The target is the type VI secretion system tube protein TssD from Algoriphagus, a protein whose relatives stack as rings to form the tube of a bacterial injection machine. The binder is a nanobody of 121 residues. Every structure and every binding effect described here is a computational prediction; none has been measured in a laboratory.

Target sequence: MSQFILLTLASSRQGNIAGSVVKAGFEGLIEVFSTSHEIAIESSSSSIRSRFRTKHDVFAITKGIDKATVLLYDSLIRSERFSEMRLDCYSTGEDGSLSRFYSVELKDARIASIKQQLADPSLSPISELEVVSFTYGTITWLFADGSLEASGNATLLN

Starting nanobody: QVQLQESGGGLVQAGGSLRLSCAASRSTSFLYAMNWYRQPPGMQRELVATIISPLRIKYADSVKGRFTISRDRARNTVYLQMNSLKPEDTGVYYCNAVLVGVTDLGKEDYWGQGTQVTVSS

Co-folded model of the target and the binder:
């Protein structure tokens, strides 16, 4: 069983932001190698109305340098808001079937940073990587194509 | 810490096949590439195959079409299927894992002890 992550990303100005995936059925999507994201509860020291607030860290992805790279830099420089940002996690069964088992949707996402590393390819089989970090307004988690769903809002405290 | 253990090496006649396995001691939550290297007798270690994801697999030109790398994440194991073996494929085969930090792109390498492959003519 193997797993991979695909990103769908679009803005009003650019439309779909194409990556370099060539697999049939997924052409032009952006392959993501890993993600890093934390939401933590911070307790308030307020007296009688103790409240727990959520702190949303940036949503970071690690990807190879691909066709999307230049467009993402352009979006960062313009502080562009994405009209669509969705990560889909796929698994492959032993028979080669594909199953999307987990998804993350980010609404009102913007790129906060891009950190890029190009290294000597003779020294490492992983020589062209970048980390793209996003802020967002709303995050939605979906399991089994949405049979289970939860949402959170980075701009409001509950 | 990840420990890697290769198996499946041995003596085989030219034209034959072998399947190498590389088991990792634990699952990792990091991005990583899994690689096979080989060191022919009296030569430097060379990259044979790389798998980063099912969508990004690379082979050395000398083995393209004959060797297949695959990974089973549930078993923390990577495989190298070697078909149509030639005497020049003789060497010690090493499994290598490269873990990359998601936020800092820091890299950590882990190596197995190697498994001998000998292809007789």
């Amino acid at each position: 069983m193997s797993q991979f992550i695909l990103l769908t990303l679009a803005s009003s100005r650019q439309g779909n932001i194409a990556g370099s995936v060539v697999k049939a059925g997924f052409e032009g999507l952006i392959e993501v190698f890993s993600t890093s994201h934390e939401i933590a509860i911070e307790s308030s020291s307020s007296s009688i109305r103790s409240r727990f607030r959520t702190k949303h860290d940036v949503f970071a992805i690690t990807k190879g340098i691909d066709k999307a790279t230049v467009l993402l830099y352009d979006s960062l420089i313009r502080s562009e808001r994405f009209s669509e940002m969705r990560l889909d996690c796929y698994s492959t069964g032993e028979d080669g079937s594909l199953s999307r088992f987990y998804s993350v949707e980010l609404k009102d996402a913007r790129i906060a940073s891009i950190k890029q590393q190009l290294a000597d390819p003779s020294l490492s089989p992983i020589s062209e990587l970048e980390v793209v970090s996003f802020t967002y307004g709303t995050i939605t988690w979906l399991f089994a194509d949405g049979s289970l769903e939860a949402s959170g809002n980075a701009t409001l405290l509950n | 810490q990840v420990q890697l253990q290769e198996s499946g090496g041995g003596l085989v006649q030219a034209g034959g096949s072998l399947r190498l396995s590389c088991a990792a001691s634990r699952s990792t939550s990091f991005l990583y590439a899994m690689n096979w290297y080989r060191q022919p007798p009296g030569m430097q270690r060379e990259l044979v195959a790389t798998i980063i994801s099912p969508l990004r697999i690379k082979y050395a030109d000398s083995v393209k079409g004959r060797f297949t790398i695959s990974r089973d994440r549930a078993r923390n194991t990577v495989y190298l299927q070697m078909n149509s073996l030639k005497p020049e494929d003789t060497g010690v085969y090493y499994c290598n894992a490269v873990l990359v930090g998601v936020t800092d792109l820091g890299k950590e390498d882990y190596w197995g002890q190697g498994t001998q492959v000998t292809v007789s003519s």

Residues are numbered sequentially along each chain. In the modelled starting pose, the nanobody's three loops lie over a largely nonpolar face of the target. From CDR1, L31 packs against the target's F33 and T62, A33 against I126 and N35 against P125. CDR2 supplies I52 and R56, which lean on F33, P54, which covers S2 and F4, and L55, which sits among F4, K23 and E31. Beside them, S53 hydrogen-bonds to the target's E31. In CDR3, V98 and V100 pack on I126, and V100 also reaches L129. V102 rests on S36 while its backbone hydrogen-bonds to T62, L105 touches K115, Q117, L129 and V131, and K107 hydrogen-bonds to the backbone of I126. Two framework arginines, R71 and R73, bond through their backbones to S2 and M1 at the target's N-terminus.

Each trial below alters the best design so far, which at the outset is this starting nanobody.

## Trial 1: K107Y

Once K107Y is made, the binder is predicted to grip the target more loosely than the best design so far, which is therefore kept. In CDR3, K107 reaches the backbone of the target's I126 with a side-chain hydrogen bond. For Y107 the model settles on no dependable placement, so no replacement contact can be named. Tyrosine can also hydrogen-bond, but it is bulky, aromatic and uncharged, and it may not fit where the flexible lysine does.

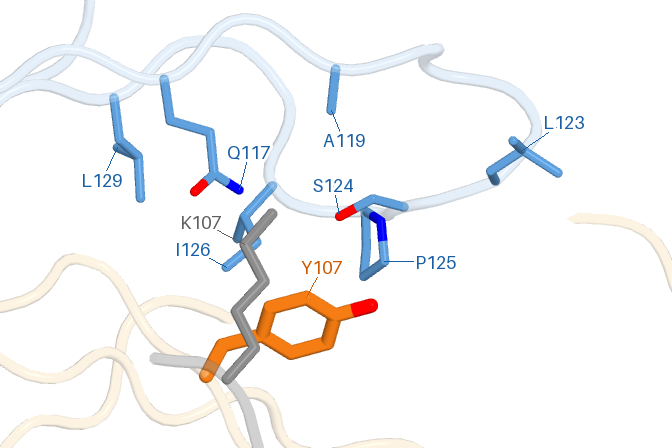
Close-up of K107Y near the target's P125, I126 and L129, with the old side chain in gray, the new one in orange and the target's residues in blue. Dashes in these pictures mark polar contacts in a single prediction; the discussion ignores those that don't recur across predictions.

## Trial 2: L55W

So, the L55W variant versus the best design so far: the variant is predicted to bind more weakly, and L55 stays. This CDR2 leucine packs against the target's F4, K23 and E31. The model cannot place W55 with confidence. Tryptophan is nonpolar enough for F4, so the likelier difficulty is its size.

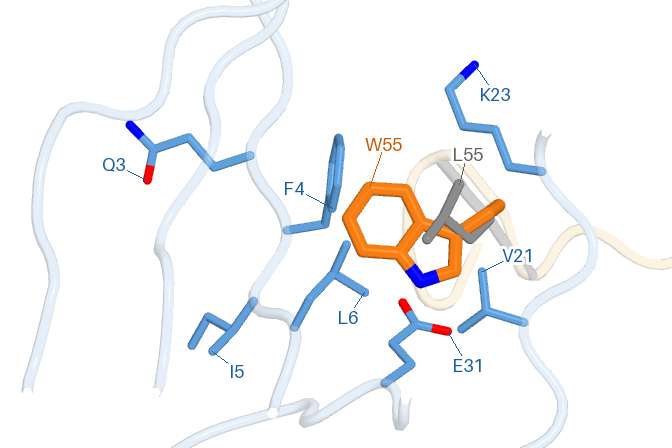
Close-up of L55W, laid onto the earlier design's pose, near the target's F4, K23 and E31.

## Trial 3: S53D

What S53D produces, where the target is concerned, is much weaker predicted binding, and the substitution is dropped. S53, also in CDR2, hydrogen-bonds to the target's E31. The pose of D53 is uncertain, but the chemistry is suggestive: aspartate brings a negative charge towards a glutamate that is itself negative, and repulsion probably replaces attraction.

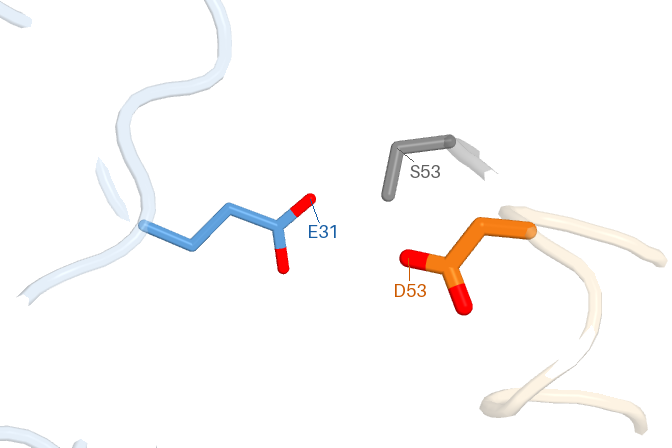
Close-up of S53D facing the target's E31.

## Trial 4: L99D

Once L99D is made, the binder is expected to hold the target more loosely than the best design so far, which carries on unchanged. L99 lies in CDR3 but has no steady contact with the target, and D99 has no reliable modelled position. The contacts therefore do not explain the result. One possibility is that a charge in place of a nonpolar side chain disturbs the loop itself.

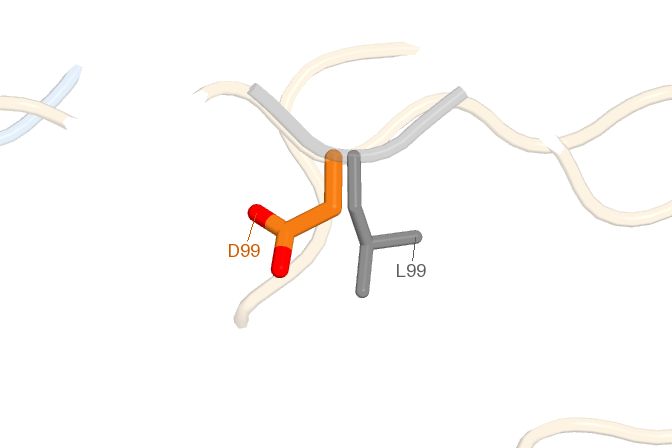
Close-up of L99D, where no target residue is close enough to be drawn.

## Trial 5: L55I

So, the L55I variant versus the best design so far: the variant is predicted to bind more weakly, and leucine is retained. The substitution returns to the side chain that packs on the target's F4, K23 and E31. Isoleucine is as nonpolar as leucine and about as large, yet its placement is unclear in the model. Since polarity and bulk hardly change, the different branching of the side chain is the likeliest cause.

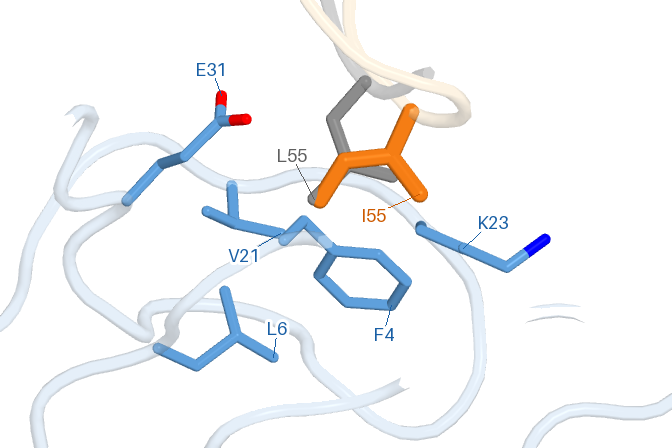
Close-up of L55I near the target's F4, K23 and E31.

## Trial 6: I52W

What I52W produces, where the target is concerned, is weaker predicted binding, so I52 remains. This CDR2 isoleucine packs on the target's F33. An aromatic partner for a phenylalanine is reasonable in principle, but the model finds no trustworthy pose for W52. The much larger ring system may simply need more room than the site offers.

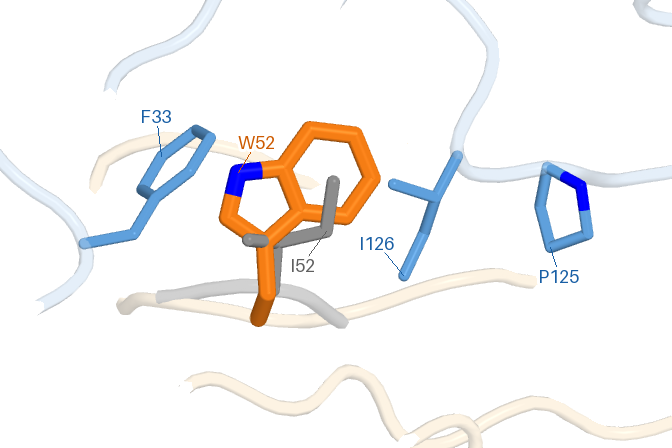
Close-up of I52W near the target's F33, P125 and I126.

## Trial 7: L55K

Once L55K is made, the binder is predicted to grip the target far more loosely than the best design so far, which is kept. Leucine's neighbors here are the target's F4, K23 and E31, and the position of K55 is unresolved. A lysine might be drawn to E31, but it would also bring a positive charge near K23 and give up nonpolar packing on F4. That cost plausibly outweighs any attraction.

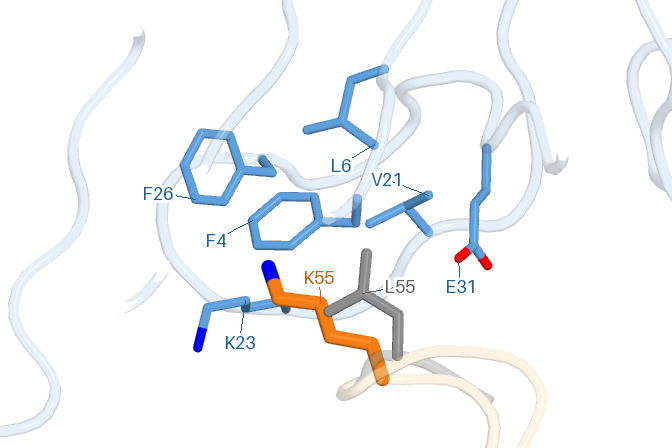
Close-up of L55K, laid onto the earlier design's pose, near the target's F4, K23 and E31.

## Trial 8: V102H

So, the V102H variant versus the best design so far: the variant is predicted to bind more weakly, and V102 stays. In CDR3, this valine packs on the target's S36, and its backbone hydrogen-bonds to T62. No firm pose emerges for H102, so the fate of both contacts is unknown. Histidine is larger and more polar than valine, which may suit this spot poorly.

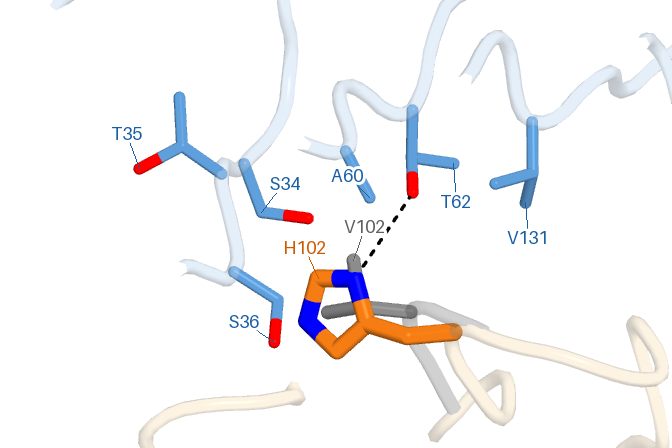
Close-up of V102H near the target's S36, A60, T62 and V131.

## Trial 9: S53G

What S53G produces, where the target is concerned, is weaker predicted binding, and the serine is kept. Its hydrogen bond to the target's E31 is again at stake. The variant's pose is not well determined, but glycine has no side chain with which to make that bond, and this loss is the simplest explanation.

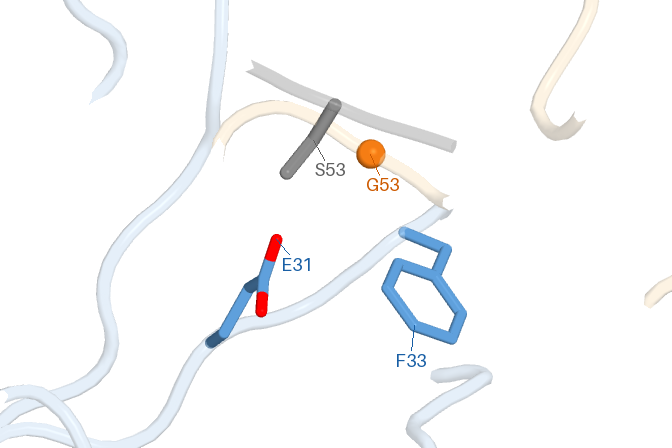
Close-up of S53G near the target's E31 and F33.

## Trial 10: I52F

Once I52F is made, the binder is expected to grip the target more loosely than the best design so far, which again stands. F52 is a smaller aromatic than the tryptophan tried at this position, yet it too lacks a dependable modelled placement against the target's F33. It remains bulkier than isoleucine, so crowding is still a fair inference.

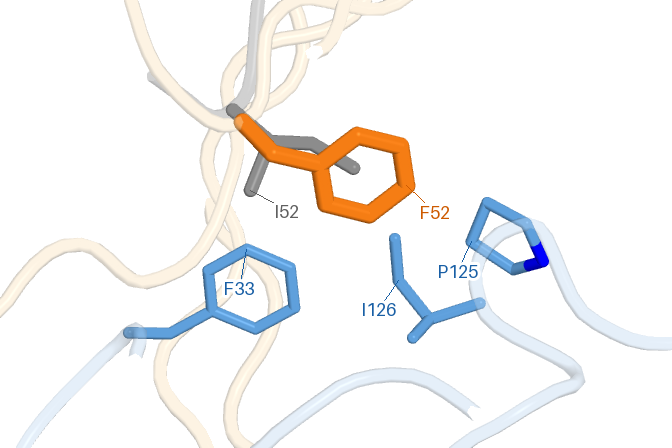
Close-up of I52F near the target's F33, P125 and I126.

## Trial 11: L31K

So, the L31K variant versus the best design so far: the variant is predicted to bind far more tightly, and it becomes the best design so far. In CDR1, L31 packs on the target's F33 and T62, whereas K31 makes no steady contact at all. The whole pose shifts instead. F30 now packs on S2, the backbone of V100 hydrogen-bonds to T62, and V102 packs on A60. In exchange, A33 leaves I126 and P54 leaves S2 and F4. The gain thus seems to come from the new pose rather than from any contact by lysine, though the contacts do not show why lysine favors it.

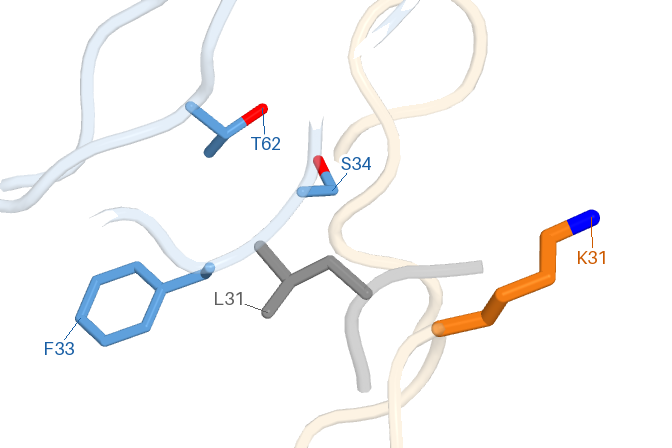
Close-up of L31K near the target's F33, S34 and T62.

## Trial 12: V100D

What V100D produces, where the target is concerned, is much weaker predicted binding, so the L31K design is kept. In that design the backbone of V100, in CDR3, hydrogen-bonds to the target's S34 and T62. D100 has no confident position. A backbone bond does not strictly require a valine, but a charged side chain close to the nonpolar F33, I126 and L129 is probably unwelcome.

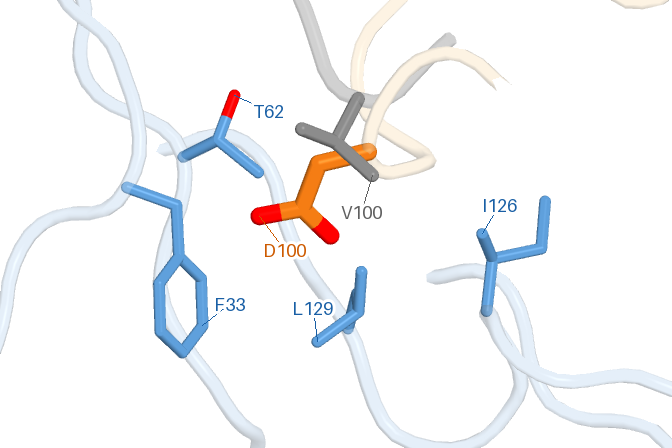
Close-up of V100D, laid onto the earlier design's pose, near the target's F33, T62, I126 and L129.

## Trial 13: V102P

Once V102P is made, the binder is predicted to grip the target far more tightly than the best design so far, and the substitution is carried forward alongside L31K. In the shifted pose, V102 already packs on the target's T35, S36, A60, I61 and V131. P102 keeps all of these and adds S34. Nearby, F30 gives up its packing on S2 for a backbone hydrogen bond to S34, and P54 packs on S2. Proline is compact, nonpolar and rigid, which plausibly suits this surface.

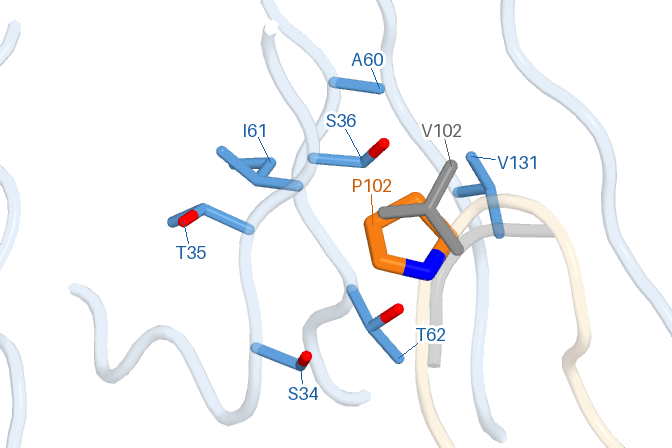
Close-up of V102P near the target's S34, S36, A60, I61 and V131.

## Trial 14: S53P

So, the S53P variant versus the best design so far: the variant is predicted to bind much more weakly, and S53 is retained. The serine's hydrogen bond to the target's E31 persists in the current design. P53 cannot be placed reliably, but proline has no hydroxyl to offer the glutamate, and its rigidity may also strain the loop.

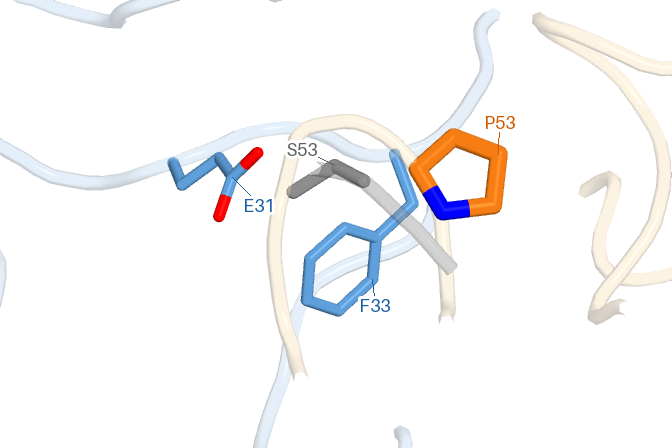
Close-up of S53P, laid onto the earlier design's pose, near the target's E31 and F33.

## Trial 15: N35F

What N35F produces, where the target is concerned, is weaker predicted binding, and N35 stays. This CDR1 residue packs on the target's P125, and F35 does the same. Around it, S53 gains packing on F33, P54 gains Q3, and R56 forms a salt bridge with E128. Against that, F30 loses its backbone hydrogen bond to S34 and V98 loses P125. The larger ring may push its neighbors out of place, at a cost the new contacts do not repay.

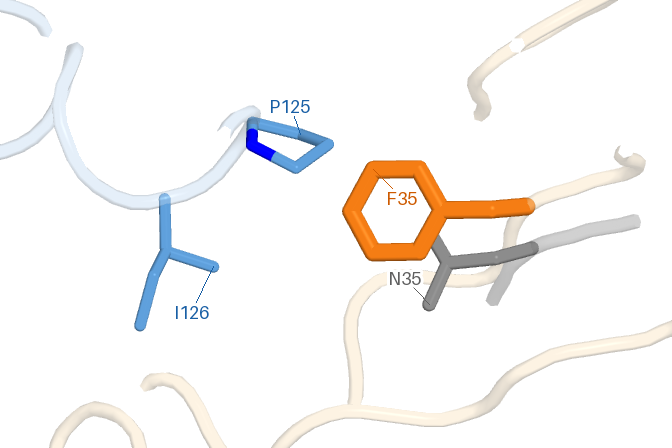
Close-up of N35F near the target's P125 and I126.

## Trial 16: L55V

Once L55V is made, the binder is expected to hold the target far more loosely than the best design so far, which is unchanged. Leucine packs on the target's F4, K23 and E31; V55 only grazes E31. P54 also loses S2 and V98 loses P125, while R56 gains a hydrogen bond to the backbone of S127. Valine is nonpolar but shorter, so it probably cannot fill the space leucine fills.

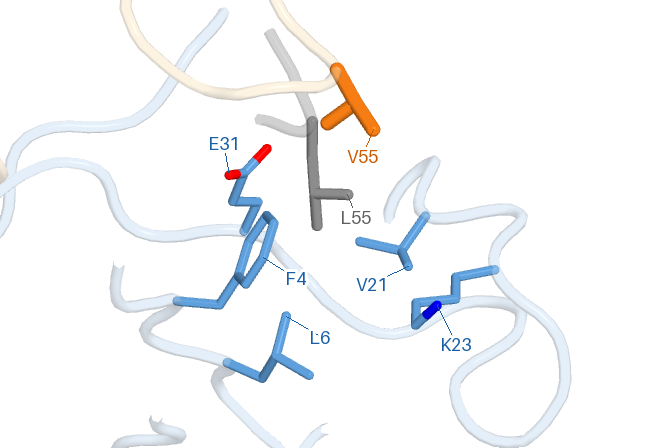
Close-up of L55V near the target's F4, K23 and E31.

## Trial 17: I52V

So, the I52V variant versus the best design so far: the variant is predicted to bind more weakly, and I52 is kept. In the current design, isoleucine packs on both F33 and L129 of the target. V52 holds F33 but loses L129, and S53's new packing on F33 does not appear to compensate. The smaller side chain is the likely reason.

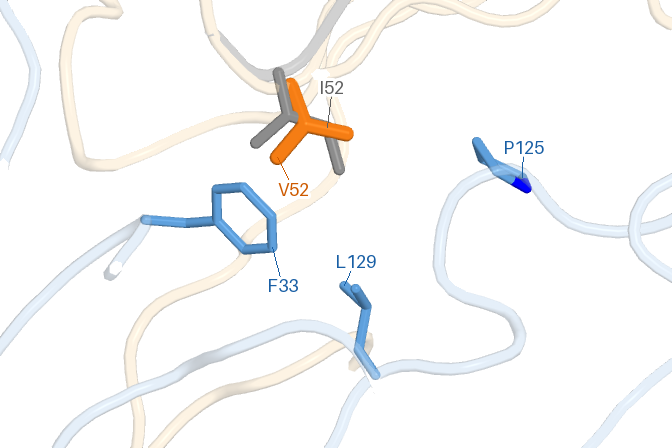
Close-up of I52V near the target's F33, P125 and L129.

The best design overall is the starting nanobody with L31K/V102P, and it is predicted to bind far more tightly than the start.

Final nanobody: QVQLQESGGGLVQAGGSLRLSCAASRSTSFKYAMNWYRQPPGMQRELVATIISPLRIKYADSVKGRFTISRDRARNTVYLQMNSLKPEDTGVYYCNAVLVGPTDLGKEDYWGQGTQVTVSS

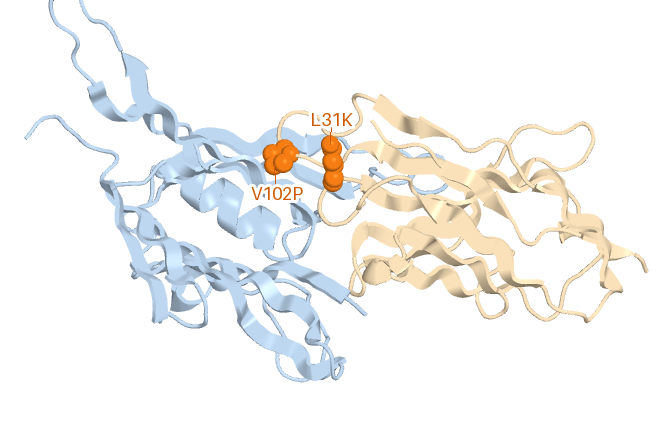
The whole final complex, with the target in pale blue, the binder in pale orange and the side chains that differ from the start, K31 and P102, as orange spheres.

## What this target wants from a binder

The predictions favor a nonpolar binder surface with a few well-placed polar contacts. The most exacting positions are in CDR2. At 55, beside the target's F4, K23 and E31, leucine outperforms tryptophan, isoleucine, lysine and valine, so being nonpolar is not enough; size and shape appear to matter too. At 52, isoleucine is favored over larger aromatics and over the smaller valine, consistent with a snug fit against F33 and L129. At 53, serine's hydrogen bond to E31 is worth protecting: aspartate, glycine and proline all fare worse.

In CDR3, position 102 favors compact, nonpolar proline against S34 to S36, A60, I61 and V131, although proline was tried only with K31 already present. An acidic residue is best avoided at 100, and also at 99, where the reason is less clear. At 107, lysine is favored over tyrosine, but that comparison belongs to the starting pose, and K107 makes no listed contact in the final one.

In CDR1, N35 is preferred to phenylalanine against P125. K31 is the least intuitive lesson: it helps without touching the target steadily, which suggests that a substitution can matter through the pose it favors. The final model also shows F30 packing on Q3, F4 and I5, and K58 in a salt bridge with E128. Neither position was varied, so their importance remains an expectation.